Researcher: An asparagine on a target helix, hydrogen-bonded to a nanobody's CDR2, marks this site on a globin domain-containing protein from Pseudomonadota.

The target: MSPFMTKAPTSRPPTKAQLTAAEKWLMDINPDAAVLIESGWRAAIEAPGDFATDFYQNLFAAAPAVIELFSGDMTEQKGRLTHTLAETVVLIHNPKHLLLLLRASGVRHQHYQVKQAYFGAMRNILIDTIALRAGDSFTDEHRRAWEGFFDNMATVMQAGMAAAAKS

The starting nanobody: QVQLVESGGGLVQPGGSLRLSCVASGFISRNSAINWFRQAPGKEREFVAGVLWSDGTAYYADSVKGRFTVSRDDAKNTVYLQMNSLKPEDTGVYYCKRAFYVRRSDLWGQGTQVTVSS

This is the structural model for those sequences.
């Protein structure tokens, strides 16, 4: 049953039903979840140090295989990560623009040959980095809100990646 | 202080299987990854496979994907590496590493020898 374990959800394109549900979740985001996402992000970005530096250090320490996906100047990559995350949080209240951003990001990641299998590890390390930087103010409720936010955003990005790969 | 002890290495023919164990003697924080590395004589240690302790998310080097499976057993504080379809190039000392990545604190085990030879 070894193929059974190697087909984790992060390695599959989303179904149409999964994509529709993710888009609806983002279009009609729970207001309580939105507050938790925004407050968690604010605490994380306002903490001392650089968010992207912490994230990539944590990611490379936890999952060394991912380092093969990065080449060139990490300064630019760190800036793009932080800007894109900040933009997604700002766009939580403008979900049509958020969906456009996510689809475009999915297409761009296809060009960098980012494997869908790495989204799960990146998801966990990203949320852990937010939680660490936000400190004691980041509760289990914040984590669940961010998990929902990231998972639905990732579904839209993965659909964009899959569509680009077929073209 | 946490200690990691690898076991299960040995001599095996090409195409064979081995299961390595990495037992931790202390608490493993949710912000930890347990990674397997290997080192062939004269070469640097290379990443093989790993797992996030928080939810068991696994990841693999391309050279072992589809042949190796990493898993964890929370009750026994143990990570396993199931190695199938072994090749001579899989020969080396296999090390377990706990990365407490939020503090950049690494802990290495002593290693277990895997030899794939006819």
């Amino acid at each position: 049953m070894s193929p059974f374990m190697t087909k984790a959800p992060t390695s599959r394109p989303p179904t149409k039903a999964q994509l529709t549900a993710a888009e609806k979740w983002l279009m009609d985001i729970n207001p309580d979840a939105a507050v938790l996402i925004e407050s968690g992000w604010r605490a994380a970005i306002e903490a001392p140090g650089d968010f992207a530096t912490d994230f990539y250090q944590n990611l490379f320490a936890a999952a060394p295989a991912v380092i093969e996906l990065f080449s060139g100047d990490m300064t630019e990559q760190k800036g793009r990560l932080t800007h894109t995350l900040a933009e997604t949080v700002v766009l939580i209240h403008n979900p049509k623009h958020l969906l456009l951003l996510l689809r475009a990001s999915g297409v761009r990641h296809q060009h960098y040959q980012v494997k869908q299998a790495y989204f799960g590890a990146m998801r966990n390390i990203l949320i852990d980095t937010i939680a660490l930087r936000a400190g004691d103010s980041f509760t289990d409720e914040h984590r669940r809100a961010w998990e929902g936010f990231f998972d639905n955003m990732a579904t839209v990005m993965q659909a964009g990646m899959a569509a680009a790969a077929k073209s | 202080q946490v200690q990691l002890v690898e076991s299960g290495g040995g001599l095996v023919q090409p195409g064979g299987s081995l299961r390595l164990s990495c037992v931790a003697s202390g608490f493993i924080s949710r912000n930890s990854a347990i990674n397997w590395f290997r080192q062939a004589p004269g070469k640097e240690r290379e990443f093989v496979a790993g797992v996030l302790w928080s939810d068991g998310t696994a990841y693999y080097a391309d050279s072992v994907k589809g042949r190796f499976t990493v898993s964890r057993d929370d009750a026994k504080n143990t990570v396993y590496l199931q190695m199938n379809s072994l090749k001579p190039e899989d020969t080396g000392v296999y090390y377990c590493k706990r990365a407490f990545y939020v503090r950049r604190s690494d802990l290495w085990g002593q290693g277990t020898q895997v030899t794939v030879s006819s």

Modeller: Every structure and effect here is computed, not measured. Numbering is sequential along each chain, with no antibody scheme. Each candidate makes swaps in the reference, the best nanobody so far.

Researcher: Briefly, how do N to R at position 35 and D to S at position 55 change binding?

Modeller: They sharply erode predicted binding. Binder N35 hydrogen-bonds to the backbone of target A62, and binder D55 to target N124. The candidate has no reliable placement; arginine may be too long, or serine too short, to keep those bonds.

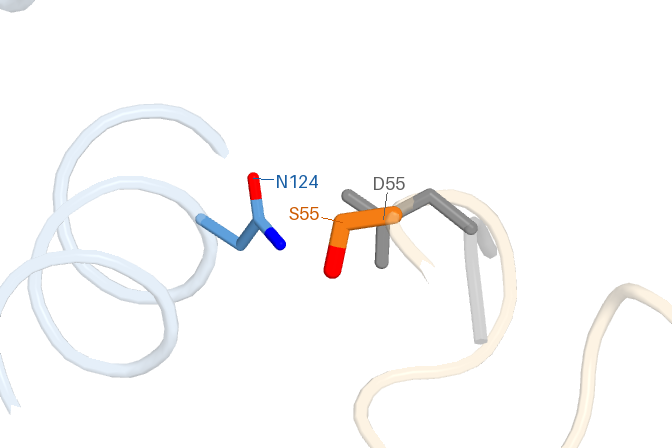
D to S at position 55, overlaid on the reference pose near target N124, with the old side chain gray, the new orange and the target blue. These views use one predicted model apiece and draw its polar contacts as dashes; the text counts only contacts that most of the models share.

Researcher: Are L to M at position 52 and D to L at position 55 worth it?

Modeller: Probably not; binding is predicted to fall steeply. In CDR2, L52 rests against target A121, N124 and I125. The new pose is uncertain, but methionine may fit that largely nonpolar patch less neatly, and leucine cannot replace the aspartate's hydrogen bond.

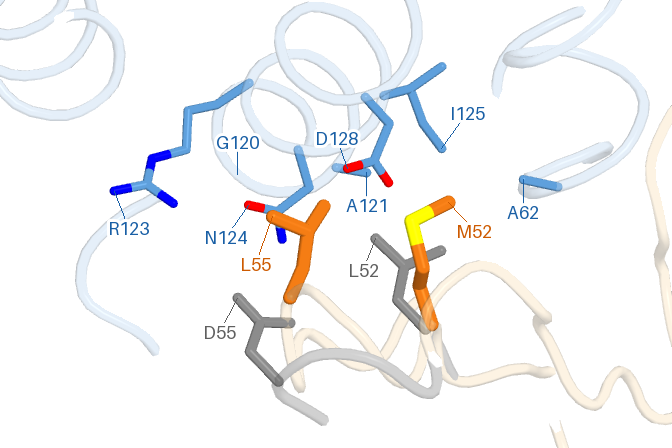
L to M at position 52 and D to L at position 55, overlaid near target A121, N124 and I125.

Researcher: What do A to W at position 33 and T to V at position 57 do?

Modeller: They greatly weaken modelled binding, leaving no dependable pose. Binder A33 lies against target A62, where tryptophan may not fit. Binder T57 touches target G120 and A121 and hydrogen-bonds to N124; valine keeps its shape but lacks the hydroxyl.

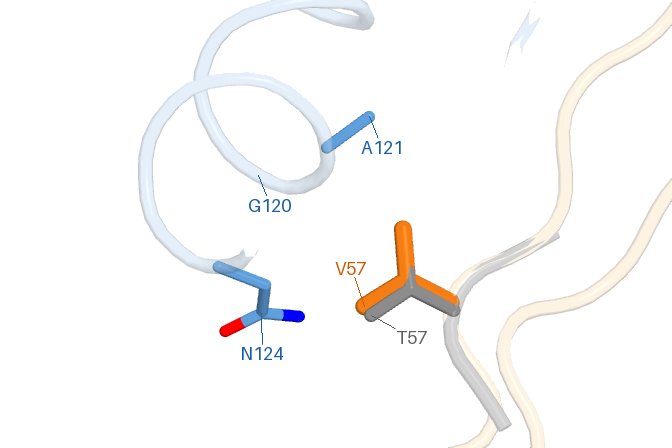
T to V at position 57, overlaid near target G120, A121 and N124.

Researcher: Gain, loss or no change from A to P at position 58 and R to K at position 104?

Modeller: A large predicted loss, with the placement unresolved. Binder A58 has no consistent target contact, but proline could distort its strand. Binder R104 hydrogen-bonds to target Q57, which the shorter lysine may not reach.

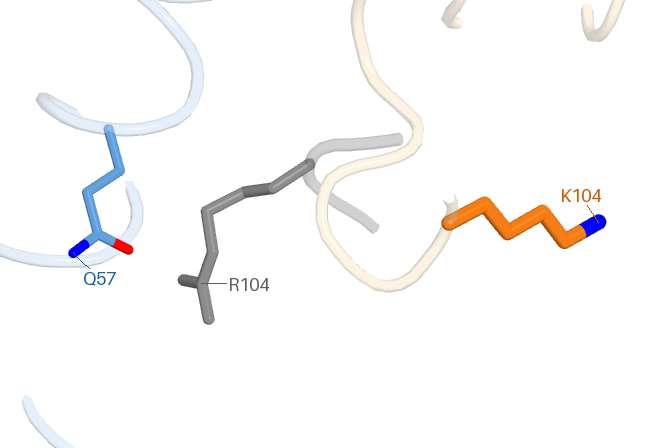
R to K at position 104, overlaid near target Q57.

Researcher: How do A to M at position 33 and V to I at position 102 change binding?

Modeller: They erode predicted binding badly, and no clear pose emerges. Binder A33 meets target A62, and binder V102 meets target L132. Both swaps add bulk, so crowding is plausible.

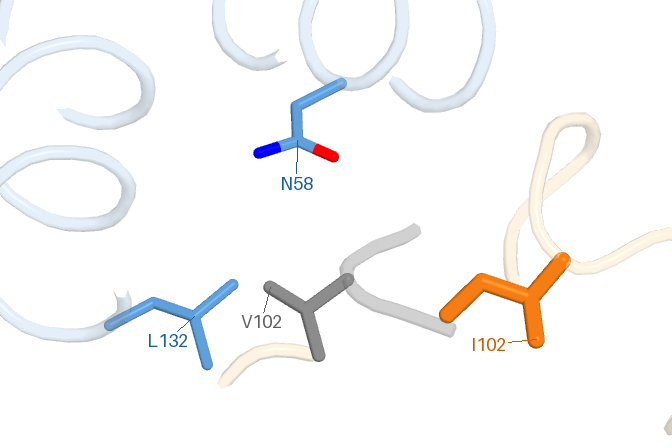
V to I at position 102, overlaid near target N58 and L132.

Researcher: Would N to Y at position 31 and L to R at position 52 pay off?

Modeller: Probably not; expected binding drops far, with no trustworthy pose. Binder N31 only grazes target D128. Arginine would put a charge against target A121 and I125, perhaps the greater disturbance.

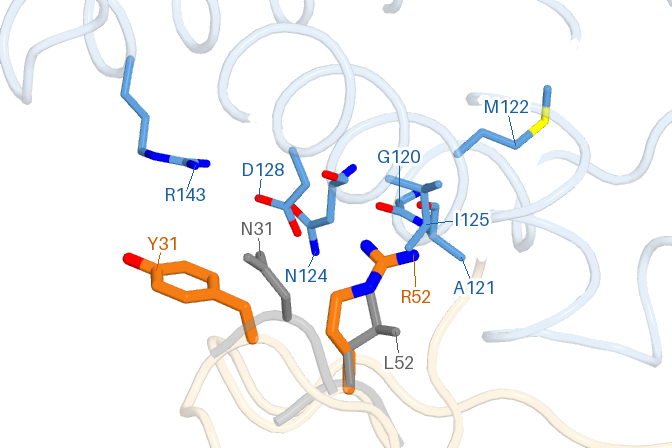
N to Y at position 31 and L to R at position 52, overlaid near target A121, I125 and D128.

Researcher: What do D to E at position 55 and Y to M at position 101 do?

Modeller: They weaken computed binding severely, leaving the pose in doubt. Binder Y101 nestles among target N58, A61, A62 and I125 and hydrogen-bonds to D128. Methionine has neither ring nor hydroxyl, while glutamate may overshoot target N124.

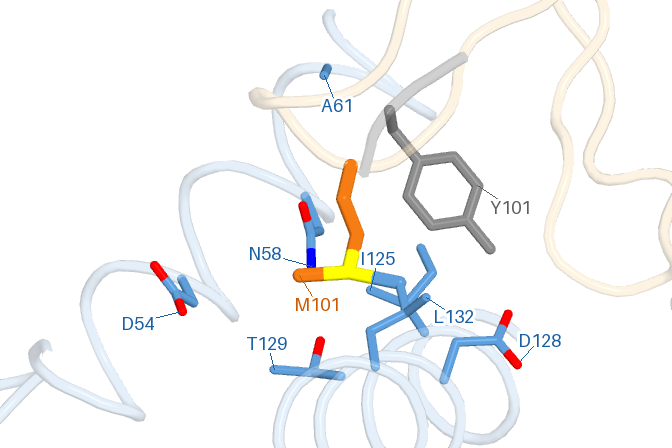
Y to M at position 101, with target N58, A61, I125 and D128.

Researcher: Gain, loss or no change from N to H at position 35 and K to L at position 97?

Modeller: A heavy predicted loss, without a settled pose. Histidine may miss the asparagine's bond to the backbone of target A62. Binder K97 scarcely reaches target A61, so contacts say little about that swap.

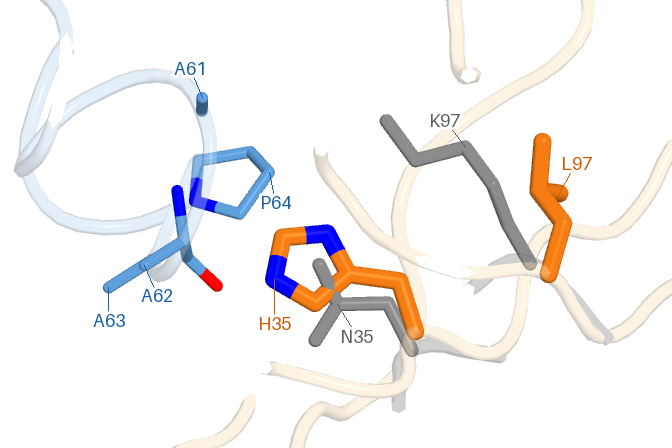
N to H at position 35 and K to L at position 97, overlaid near target A61 and A62.

Researcher: How do R to S at position 30 and D to P at position 55 affect binding?

Modeller: They strongly erode modelled binding, and the placement becomes unreliable. Serine removes a positive charge near target R143, but any relief seems outweighed. Proline cannot keep the side-chain bond to target N124 and may bend CDR2.

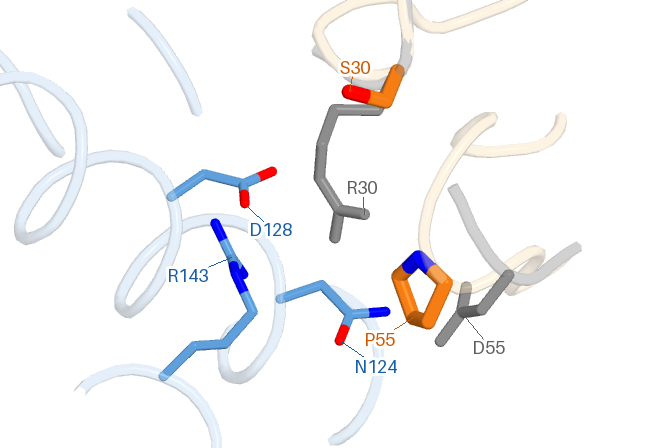
R to S at position 30 and D to P at position 55, overlaid near target N124, D128 and R143.

Researcher: Are D to T at position 55 and Y to M at position 101 worthwhile?

Modeller: Probably not; predicted binding plunges, with no convincing pose. The hydrogen bonds to target N124 and D128 are again both at risk, so neither swap can be singled out.

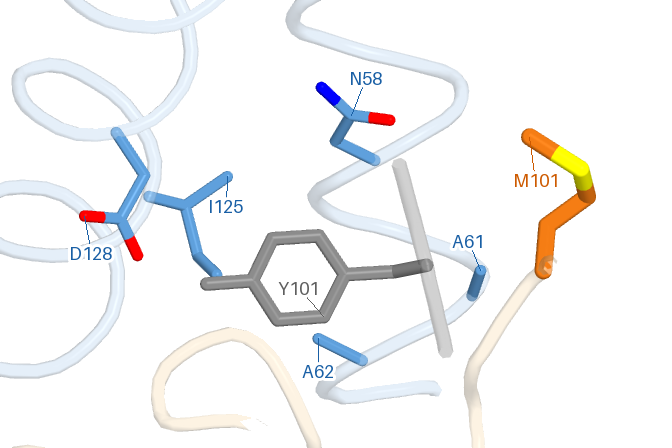
Y to M at position 101, overlaid near target N58, A62, I125 and D128.

Researcher: What do A to V at position 99 and F to D at position 100 do?

Modeller: They strengthen predicted binding, and this candidate becomes the reference. In CDR3, A99 only brushes target A61, whereas valine sits against it, perhaps filling a gap. Neither residue at position 100 steadily contacts the target. Elsewhere, binder Y59 gains contact with target A121, and the backbone of binder Y60 hydrogen-bonds to target Y118. Either swap could contribute.

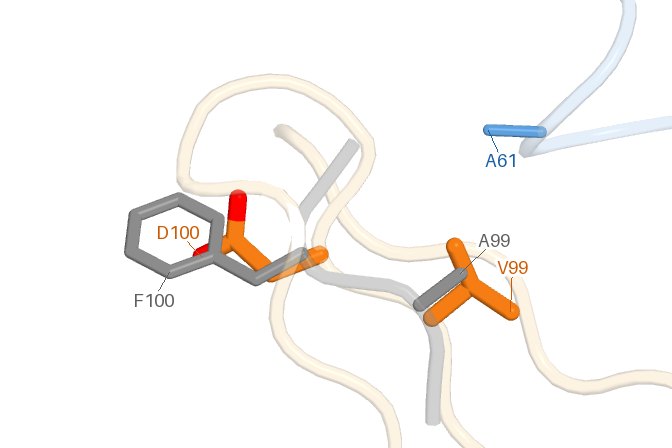
A to V at position 99 and F to D at position 100, with target A61.

Researcher: Gain, loss or no change from N to H at position 31 and Y to M at position 101?

Modeller: A large computed loss, with an uncertain pose, so the reference stands. Binder N31 hardly meets target D128, while binder Y101 hydrogen-bonds to it. Every candidate with methionine at 101 fares badly, suggesting the tyrosine matters, though that swap never comes alone.

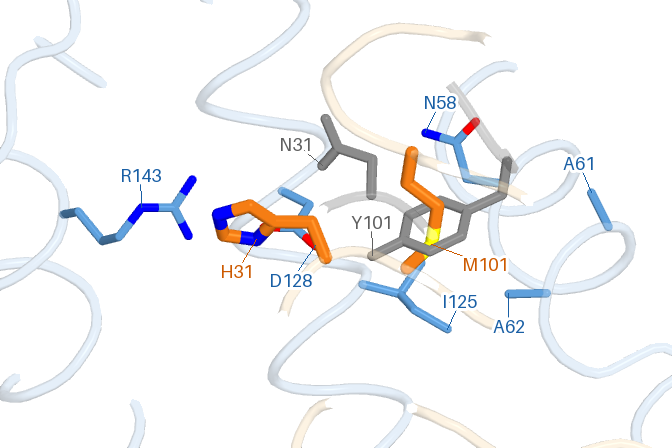
N to H at position 31 and Y to M at position 101, with target N58, I125 and D128.

Researcher: How do V to R at position 102 and D to E at position 106 change binding?

Modeller: They boost predicted binding, and both carry forward. Arginine keeps valine's contact with target L132, presumably through its hydrocarbon stem. Position 106 has no lasting contact before or after. Binder N31 now touches target L132, while binder Y59 loses target A121. These shifts don't clearly explain the gain.

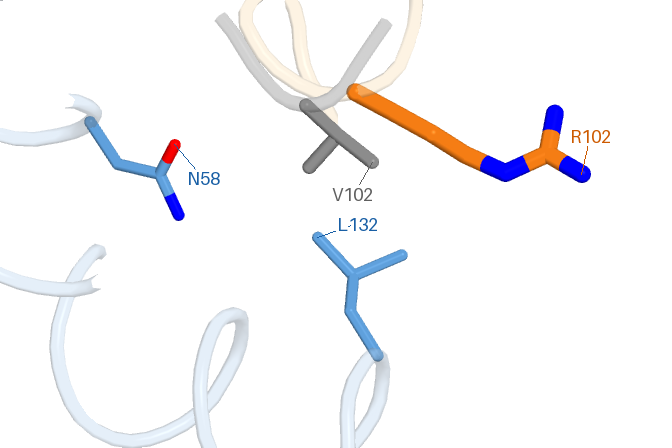
V to R at position 102, with target N58 and L132.

Researcher: Are N to Y at position 35 and L to N at position 52 worth making?

Modeller: Probably not; binding is expected to fall sharply, with no credible pose, and the reference stays. Tyrosine may crowd the backbone of target A62, and asparagine gives up leucine's greasy surface against target A121 and I125.

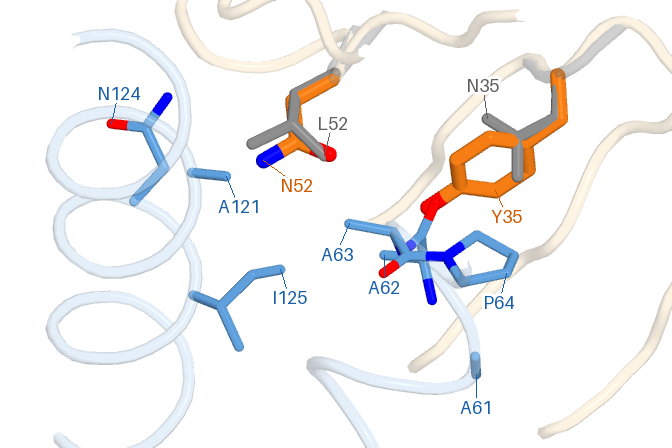
N to Y at position 35 and L to N at position 52, overlaid near target A62, A121 and I125.

Researcher: What do N to Y at position 31 and I to M at position 34 do?

Modeller: They strengthen modelled binding, giving a new reference. Binder N31 by now hydrogen-bonds to target D128 and touches L132; tyrosine gives up the bond and lies against both, possibly covering more surface. Position 34 makes no regular contact either way. Binder Y59 regains target A121, and binder K65 no longer sits near the like-charged target K115. The earlier loss with this tyrosine may therefore reflect the accompanying arginine at 52, though the background differs.

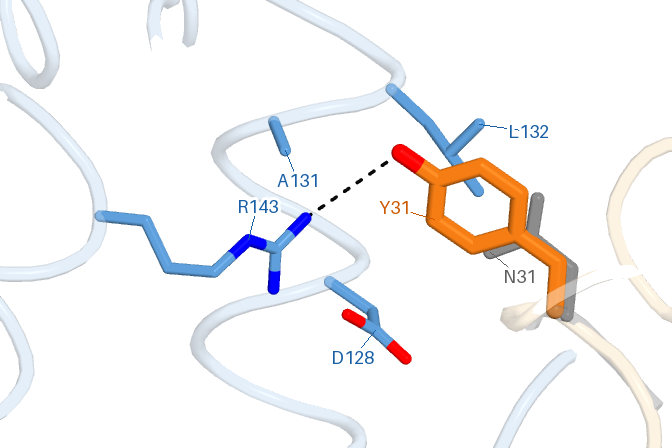
N to Y at position 31, with target D128, A131, L132 and R143.

Researcher: Which design is best overall, and what does this target want?

Modeller: The best carries Y31, M34, V99, D100, R102 and E106. It has a confidently modelled interface and is predicted to bind far better than the start: QVQLVESGGGLVQPGGSLRLSCVASGFISRYSAMNWFRQAPGKEREFVAGVLWSDGTAYYADSVKGRFTVSRDDAKNTVYLQMNSLKPEDTGVYYCKRVDYRRRSELWGQGTQVTVSS

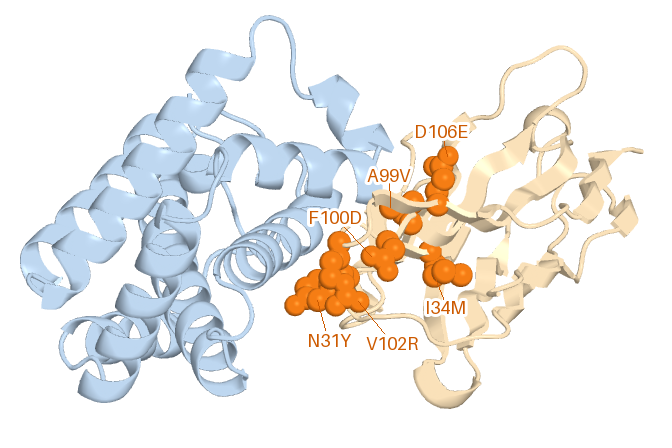
The final complex, target pale blue and binder pale orange, with side chains that differ from the start as orange spheres.

Modeller: The predictions favor preserving the core. Against target A62, that means a small A33 and hydrogen bonds from binder N35 and Y59. Around target N124, it means the binder's nonpolar L52 and polar D55 and T57, with aromatic Y101 reaching target D128. Binder F47 covers target P64 and A65, binder D62 pairs with target K115, and binder R104 bonds to target Q57 and N58.

They also favor nonpolar contact around that core: valine at 99 against target A61, and tyrosine at 31 and arginine's stem at 102 against target L132. They disfavor bulk at binder positions 33 and 35, and replacing L52, D55 or Y101. Because the swaps come in pairs, each single-position preference remains an inference.